# Designing an antibody against a Rieske domain

How does an antibody grip a surface where acidic and basic side chains lie among tyrosines and histidines? Polar groups that give up water need new partners, while rings and aliphatic groups need something to pack against. That is the problem posed by this patch of strands and loops on a bacterial Rieske 2Fe-2S domain-containing protein.

Target sequence: MGKSRENKRKPPREGRTITVGRAESVPVGRGATVKMKDGSEIALFNVGGQFHAIENFCPHKGYPIADSRLYGNIVECEHHGWRFDVRNGECYTKAGCSLERFDVAIEDGWIRITI

Starting antibody Fv: VH: EVQLQESGPSLVKPSQTLSLTCSVTGDSVTNYSWSWIRKFPGNKLEYMGYISSSGSTYYHPSLKSRISITRDTSKNQYYLQLNSVTTEDTATYYCASYSGSVWGAGTTVTVSS VL: DIVLTQSPATLSVTPGDSVSLSCRASQSIKQFLHWYQQKSHESPRLLIKYIKFLQSGIPSRFSGSGSGTDFTLSINSVETEDFGMYFCQQDVNDSITFGGGTKLEIK

Folding the sequences together gives this model.
Amino acid sequence: MGKSRENKRKPPREGRTITVGRAESVPVGRGATVKMKDGSEIALFNVGGQFHAIENFCPHKGYPIADSRLYGNIVECEHHGWRFDVRNGECYTKAGCSLERFDVAIEDGWIRITI
Amino acid sequence: EVQLQESGPSLVKPSQTLSLTCSVTGDSVTNYSWSWIRKFPGNKLEYMGYISSSGSTYYHPSLKSRISITRDTSKNQYYLQLNSVTTEDTATYYCASYSGSVWGAGTTVTVSS
Amino acid sequence: DIVLTQSPATLSVTPGDSVSLSCRASQSIKQFLHWYQQKSHESPRLLIKYIKFLQSGIPSRFSGSGSGTDFTLSINSVETEDFGMYFCQQDVNDSITFGGGTKLEIK
Repeated sequence: MGKSRENKRKPPREGRTITVGRAESVPVGRGATVKMKDGSEIALFNVGGQFHAIENFCPHKGYPIADSRLYGNIVECEHHGWRFDVRNGECYTKAGCSLERFDVAIEDGWIRITI
Repeated sequence: EVQLQESGPSLVKPSQTLSLTCSVTGDSVTNYSWSWIRKFPGNKLEYMGYISSSGSTYYHPSLKSRISITRDTSKNQYYLQLNSVTTEDTATYYCASYSGSVWGAGTTVTVSS
Repeated sequence: DIVLTQSPATLSVTPGDSVSLSCRASQSIKQFLHWYQQKSHESPRLLIKYIKFLQSGIPSRFSGSGSGTDFTLSINSVETEDFGMYFCQQDVNDSITFGGGTKLEIK
């Protein structure tokens, strides 16, 4: 087991599941923005039919990444060239800059995200 | 659209400092990370370093002791400074976006006594 | 430093030929391999990122393949505008290096 989750502290989430849309509304190889009630955003990506969700926030300058180009599992911020694995939020460009990942499920054709 | 243009001297004497400017148009210099790359006689490319959108820098280890990359947000420019040049620094110098999608036209610098 | 070795150094072909250009890395660079074209008196032009993903505006006759340490740029039916230099480039782990290049020239 690597570092404790306590070392990457974030406010506790509510743990609720939200429905964000139909799976077919996000084509393979594309991303979409999910806007939350508190103003925060989630980037949702369809990678080969599997959905992944991470923060819609490039830590370098806060640019959204949901519309950035996907190269397999890698999303590259088009402004800064920072690279993230959308499956787990790992930052390939700089250590310590990983993005929070969210659980995603497809239920009866609907996309569900746990926040 | 973002465009890049290099400017600076075409001739520099050995032991002097080479100073080049990259002028950025079409967007703010703070919105992207920017690179300097050079091409030697014989068509060999060397990645020299970059300045990030936040102003942090990375330099190739072989150049680290004599290279500096800086920027001026009011002029929308970023710069290369290479100290203590030798004839082996003769090259065409390019500014480019970090992603590699946008390049300047290049400027040829000869280091000769 | 991670060394990228391109072969052959020069490839002489007739328009319409199909060709493959090799790039080999001294250690694994995972998927962090990109391809550039540079014609005489022009700046480098990004063709392919992450082994196989064509950049906007690049003709579909270009393709890339490989993994780990062994990578190939393929051009199906070379056209006259394709002659020039081809470079591979890697950017794994804050290491950024170019291969030595392959010159594609008319036979």

Antibody residues are marked heavy or light and numbered sequentially along each chain; all others belong to the target. Every structure and binding change here comes from a computational model judging predicted interfaces, with nothing measured.

## 1. Heavy Tyr32Val, light Phe32Arg and light Leu54Val

Q: Heavy Tyr32 rests against the target's His79, light Phe32 against Ile74, Arg83 and Tyr92, and the backbone of light Leu54 hydrogen-bonds to Arg69. What is the expected outcome of substituting valine, arginine and valine, respectively?

A: Probably greatly diminished binding, so the starting design stays. The variant cannot be placed reliably on the target. Losing two rings and bringing a positive charge near Arg83 are plausible causes, though their effects cannot be separated.

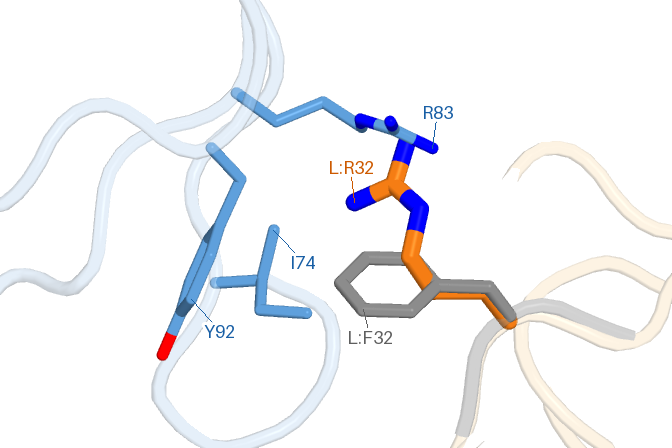
Light Phe32Arg is overlaid on the earlier pose, with the old side chain gray, the new one orange, and target Ile74, Arg83 and Tyr92 blue. Each close-up shows one of several predicted models, with close polar atoms joined by dashes; a bond that most other predictions lack is treated as absent in the text.

## 2. Heavy Asn31Pro and light Asp94Glu

Q: Heavy Asn31 hydrogen-bonds to Tyr63 and, through its backbone, to His80, while light Asp94 grazes Thr93. Does predicted binding rise with proline and glutamate in their places?

A: No, it stays about flat, and neither is kept. Proline only brushes Tyr63, His79 and His80, glutamate finds no steady partner, and heavy Thr30 loses its backbone bond to Lys61. The lost hydrogen bonds may be worth little because water can replace them.

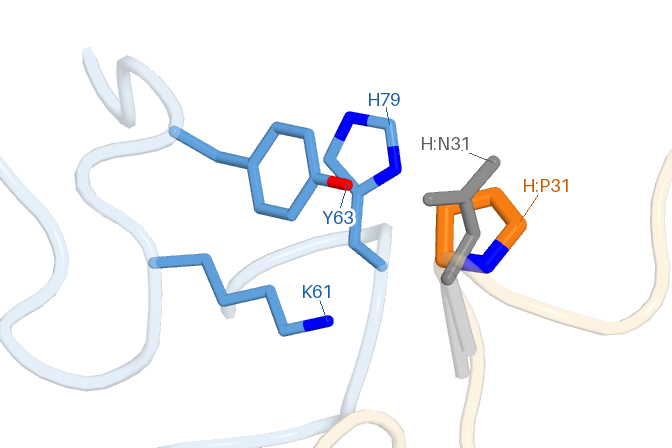
Heavy Asn31Pro is shown with target Lys61, Tyr63 and His79.

## 3. Heavy Ser54Asp and heavy Ser99Thr

Q: Heavy Ser54 lies against His60, bonding to it through both side chain and backbone, and heavy Ser99 just reaches Glu76. With aspartate and threonine there, does the variant retain less predicted affinity than the best design so far?

A: No, it is predicted to hold more, and both substitutions carry forward. Aspartate keeps the packing and side-chain bond to His60, while threonine lightly touches Glu76, Cys77, Glu78 and Gly81. A carboxylate may suit the histidine better, or the added methyl may fill a gap; neither is tested alone.

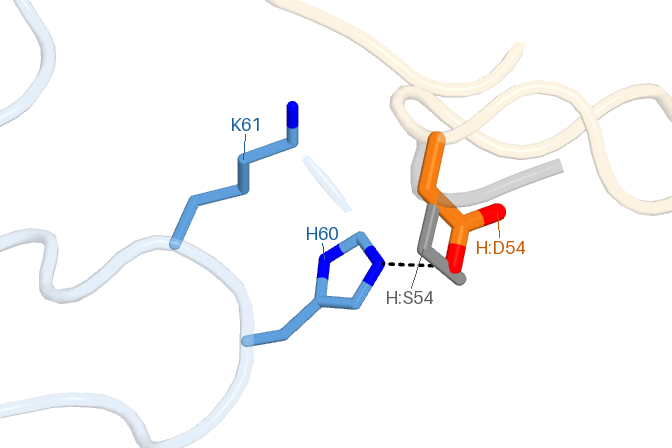
Heavy Ser54Asp is shown with target His60 and Lys61.

## 4. Heavy Ser52Asn, heavy Tyr98Phe and light Lys49Glu

Q: Heavy Ser52 now skims His60, heavy Tyr98 covers Gly81, and the framework residue light Lys49 lies along Tyr71 and forms a salt bridge with Glu76. Would you expect asparagine, phenylalanine and glutamate to make a better or a worse binder?

A: A far worse binder, by prediction, and it is dropped. No dependable pose emerges. Charge reversal beside Glu76 is the natural suspect, since it would turn attraction into repulsion, but either heavy substitution could contribute.

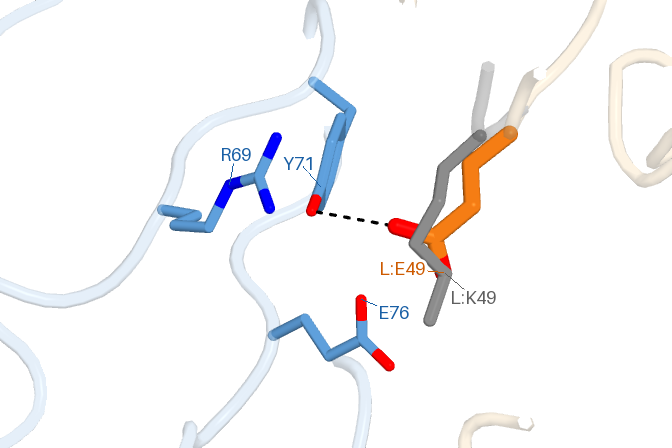
Light Lys49Glu is shown with target Arg69, Tyr71 and Glu76.

## 5. Heavy Thr30Phe and light Phe53Leu

Q: Heavy Thr30 has no steady contact at this stage, whereas light Phe53 sits against Tyr71 and Gly72. How should a variant with phenylalanine at the first and leucine at the second rank against the best design so far?

A: Far below it in predicted binding, so it is set aside, its placement uncertain. Leucine may be a poor replacement for a flat ring against Tyr71, or the new phenylalanine may crowd the first heavy loop.

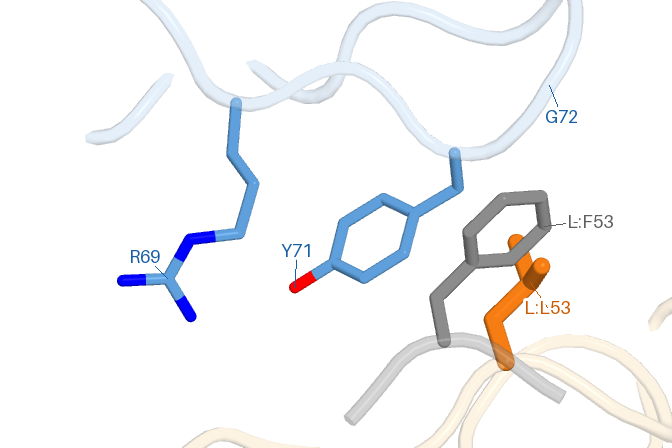
Light Phe53Leu is shown with target Arg69, Tyr71 and Gly72.

## 6. Heavy Asn31His

Q: Heavy Asn31 hydrogen-bonds to Tyr63. Up, down or flat: where does histidine here send computed binding?

A: Roughly flat, so asparagine stays. Histidine makes a backbone hydrogen bond to His79 instead, and neighbouring heavy Tyr32 gains packing against Glu78. This looks like an even trade.

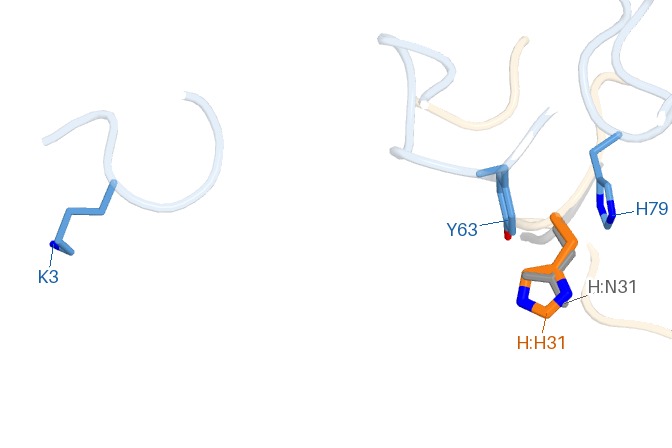
Heavy Asn31His is shown with target Lys3, Tyr63 and His79.

## 7. Light Asp91Thr

Q: Light Asp91, in the third light loop, holds Arg83 by a salt bridge and a backbone hydrogen bond. What binding outcome is expected with threonine?

A: Probably little change, and aspartate remains. Threonine bonds to Arg83 through both backbone and hydroxyl, and heavy Tyr32 picks up contact with Glu78. A neutral hydrogen-bonding partner apparently serves this arginine about as well as a charged one.

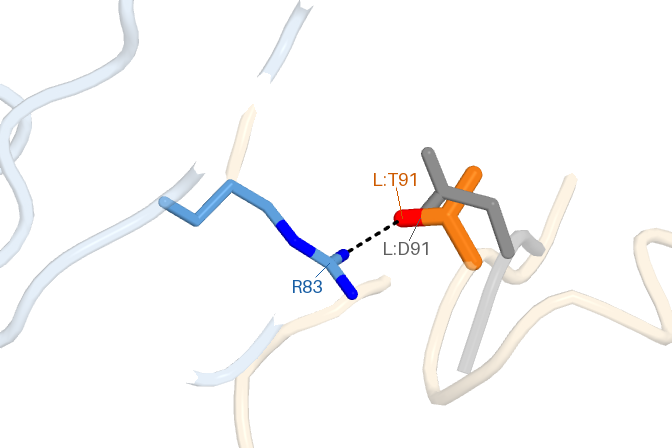
Light Asp91Thr is shown with target Arg83.

## 8. Light Tyr50Asn

Q: Light Tyr50, in the second light loop, nestles among Tyr71, Ile74, Glu76 and Arg83 and hydrogen-bonds to Glu76. Does modelled binding rise when it becomes asparagine?

A: No, it falls steeply, and tyrosine is retained. The model finds no convincing pose, and this time one substitution is responsible. Asparagine can form hydrogen bonds, but probably lacks the reach and broad face needed to cover these strand residues.

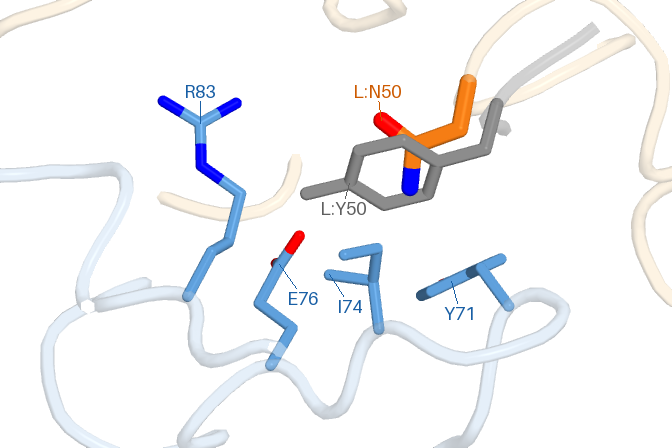
Light Tyr50Asn is shown with target Tyr71, Ile74, Glu76 and Arg83.

## 9. Heavy Ser52Leu and heavy Thr99Arg

Q: Heavy Ser52 has only glancing contact with His60, as heavy Thr99 does with Glu76, Cys77, Glu78 and Gly81. Do leucine and arginine leave less predicted affinity than the best design so far has?

A: No, the prediction is for more, and both are adopted. Leucine has no steady contact. Arginine presses against Glu76, Gly81 and Arg83 and bonds to the Gly81 backbone, although its charge sits close to that of Arg83. Crediting arginine is tempting, but contacts alone cannot tell us which substitution helps.

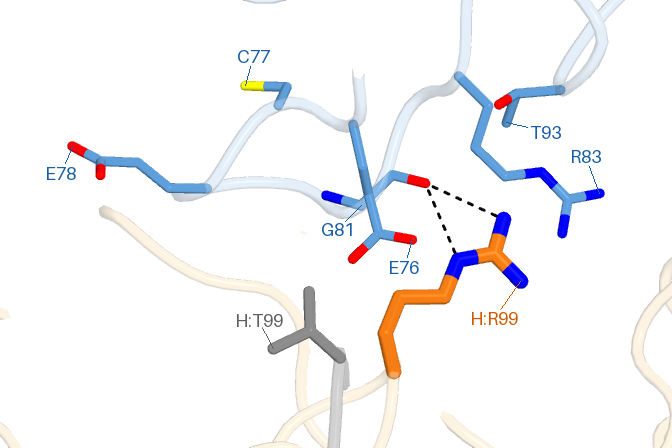
Heavy Thr99Arg is shown with target Glu76, Cys77, Glu78, Gly81, Arg83 and Thr93.

## 10. Light Phe32Leu and light Tyr50Ala

Q: Light Phe32 meets Ile74, Arg83 and Tyr92, while light Tyr50 covers Tyr71 and Ile74 and bonds to Glu76. Would you judge the binder better or worse with leucine and alanine there?

A: Much worse in the prediction, with no trustworthy pose, so both rings stay. Removing them probably uncovers the patch around Ile74. Since losing light Tyr50 alone is costly in variant 8, we learn little about the leucine.

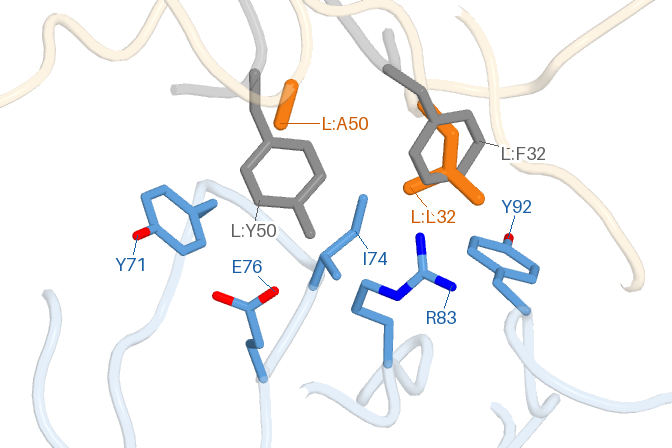
Light Phe32Leu and light Tyr50Ala are shown with target Tyr71, Ile74, Glu76, Arg83 and Tyr92.

## 11. Heavy Arg99Thr

Q: Heavy Arg99, in the third heavy loop, contacts Glu76, Gly81 and Arg83 and bonds to the Gly81 backbone. How should a return to threonine rank against the best design so far?

A: Above it in predicted binding, so threonine carries forward. It only brushes Glu76, Cys77, Glu78 and Gly81, but heavy Leu52 now packs against Thr93, heavy Asp54 forms a salt bridge with Lys94, and light Gln31 bonds to Asn73. Hydrogen bonds from heavy Asn31 to Tyr63 and heavy Ser33 to His79 disappear.

Removing bulk and positive charge near Arg83 may let the interface settle. This design differs from variant 3 only by heavy Ser52Leu, so leucine accounts for the gain between them.

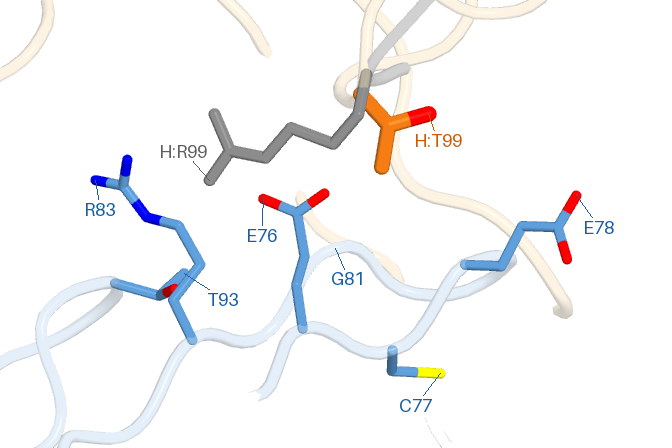
Heavy Arg99Thr is shown with target Glu76, Cys77, Glu78, Gly81, Arg83 and Thr93.

## 12. Light Asp91Thr

Q: Light Asp91 still forms its salt bridge with Arg83. Up, down or flat: how does threonine affect predicted binding now that heavy Leu52 is present?

A: Essentially flat, and it is not kept. Threonine again makes backbone and side-chain bonds to Arg83. Heavy Ser33 and heavy Ser101 gain bonds to His79 and Glu78, respectively, and heavy Tyr98 reaches Thr93, while light Gln55 loses its bond to Tyr71. The negative charge again seems dispensable.

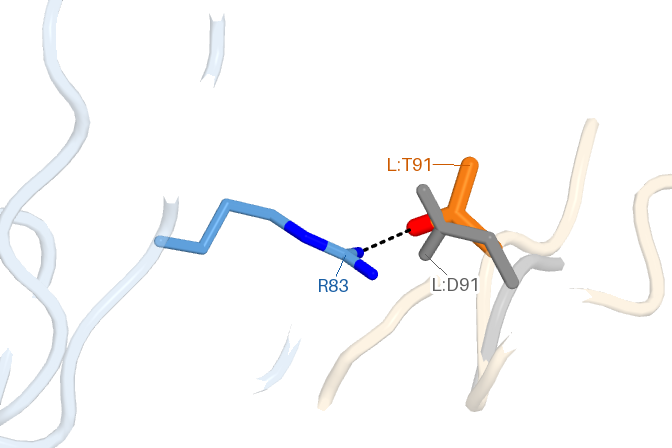
Light Asp91Thr is shown beside target Arg83.

## 13. Heavy Ser28Leu, heavy Asn31His and light Gln55Met

Q: Heavy Ser28 has no regular partner, the backbone of heavy Asn31 bonds to His80, and light Gln55 bonds to Tyr71. What outcome do you expect from leucine, histidine and methionine?

A: Probably improved binding, the model says, and all three are kept. Leucine makes no steady contact, histidine keeps the His80 bond and leans on His60, and methionine grazes Arg69 and Tyr71. Heavy Ser33 gains a backbone bond with His79, and heavy Thr99 packs against Glu78 and bonds to its backbone.

Better seating of the heavy loops may explain this. Histidine alone changes little in variant 6, however, and no single substitution can claim the gain.

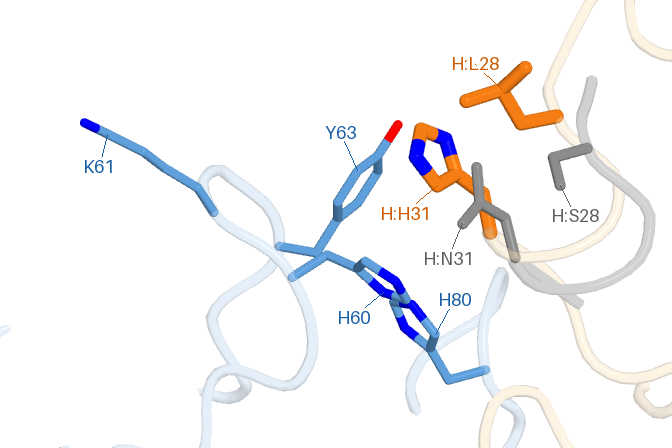
Heavy Asn31His and heavy Ser28Leu are shown with target His60, Lys61, Tyr63 and His80.

## 14. Light Ser56Tyr

Q: Light Ser56, in the second light loop, scarcely reaches Arg69. Does computed binding rise with tyrosine?

A: No, it stays about level, and serine remains. Tyrosine makes the same marginal contact, which suggests that its ring lies mostly in solvent.

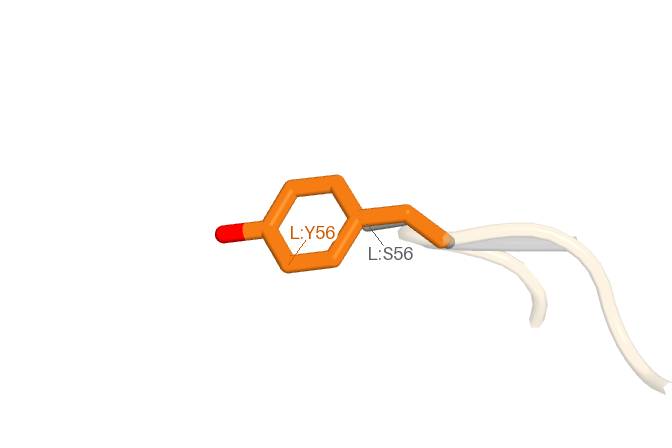
Light Ser56Tyr is shown with no target residue near enough to draw.

## 15. Heavy Tyr32Ile and light Asp91Asn

Q: Heavy Tyr32 packs against and hydrogen-bonds to His79, and light Asp91 has its salt bridge and backbone bond to Arg83. With isoleucine and asparagine, does the variant retain less predicted affinity than the best design so far?

A: Yes, it is predicted to retain less, and is dropped. Isoleucine touches His79 without the hydrogen bond, while asparagine packs against and bonds to Arg83. Heavy His31 loses His60, and heavy Thr99 loses its Glu76 packing and Glu78 bond. Because light position 91 tolerates neutral threonine, the missing tyrosine is the likelier cause, though it is not isolated.

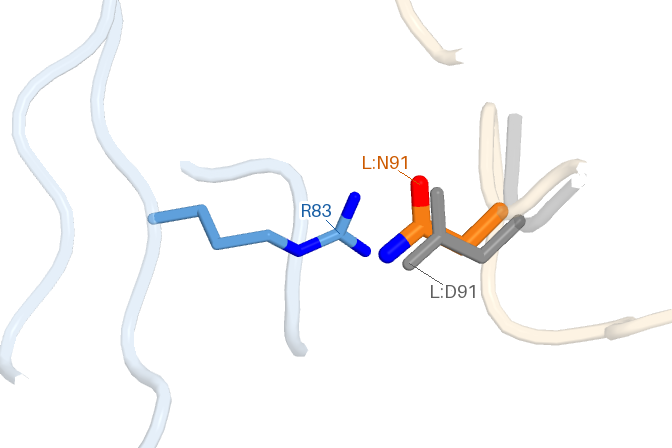
Light Asp91Asn is shown with target Arg83.

## What this target wants

The best design overall is variant 13, predicted to bind far better than the start, with a confidently modelled interface. It carries heavy Ser28Leu, Asn31His, Ser52Leu, Ser54Asp and Ser99Thr, plus light Gln55Met.

Final sequence: VH: EVQLQESGPSLVKPSQTLSLTCSVTGDLVTHYSWSWIRKFPGNKLEYMGYILSDGSTYYHPSLKSRISITRDTSKNQYYLQLNSVTTEDTATYYCASYTGSVWGAGTTVTVSS VL: DIVLTQSPATLSVTPGDSVSLSCRASQSIKQFLHWYQQKSHESPRLLIKYIKFLMSGIPSRFSGSGSGTDFTLSINSVETEDFGMYFCQQDVNDSITFGGGTKLEIK

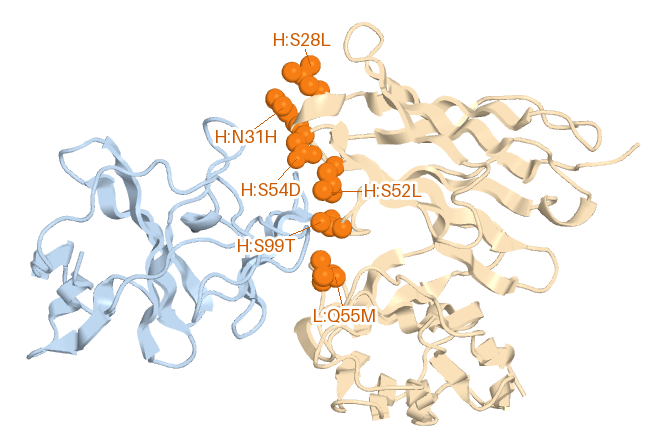
The final complex is shown with the target pale blue, the binder pale orange, and side chains that differ from the start as orange spheres.

On the light chain, the predictions favor aromatic cover over the target's Tyr71, Ile74 and Arg83. The evidence is clearest for light Tyr50; support for light Phe32, light Phe53 and the pairing of light Lys49 with Glu76 comes from combined substitutions. Light position 91 can meet Arg83 with either aspartate or threonine.

On the heavy chain, they favor leucine at 52 against Thr93 and Lys94, and compact threonine over arginine at 99, beside Glu76 and Glu78. Less directly, they support heavy Asp54 opposite Lys94, heavy Tyr32 on His79 and heavy Tyr98 over Gly81. Heavy position 31 and light position 56 appear tolerant.

The predictions argue against shrinking the contacting rings, especially light Tyr50, and suggest avoiding an acid facing Glu76 or a bulky base beside Arg83.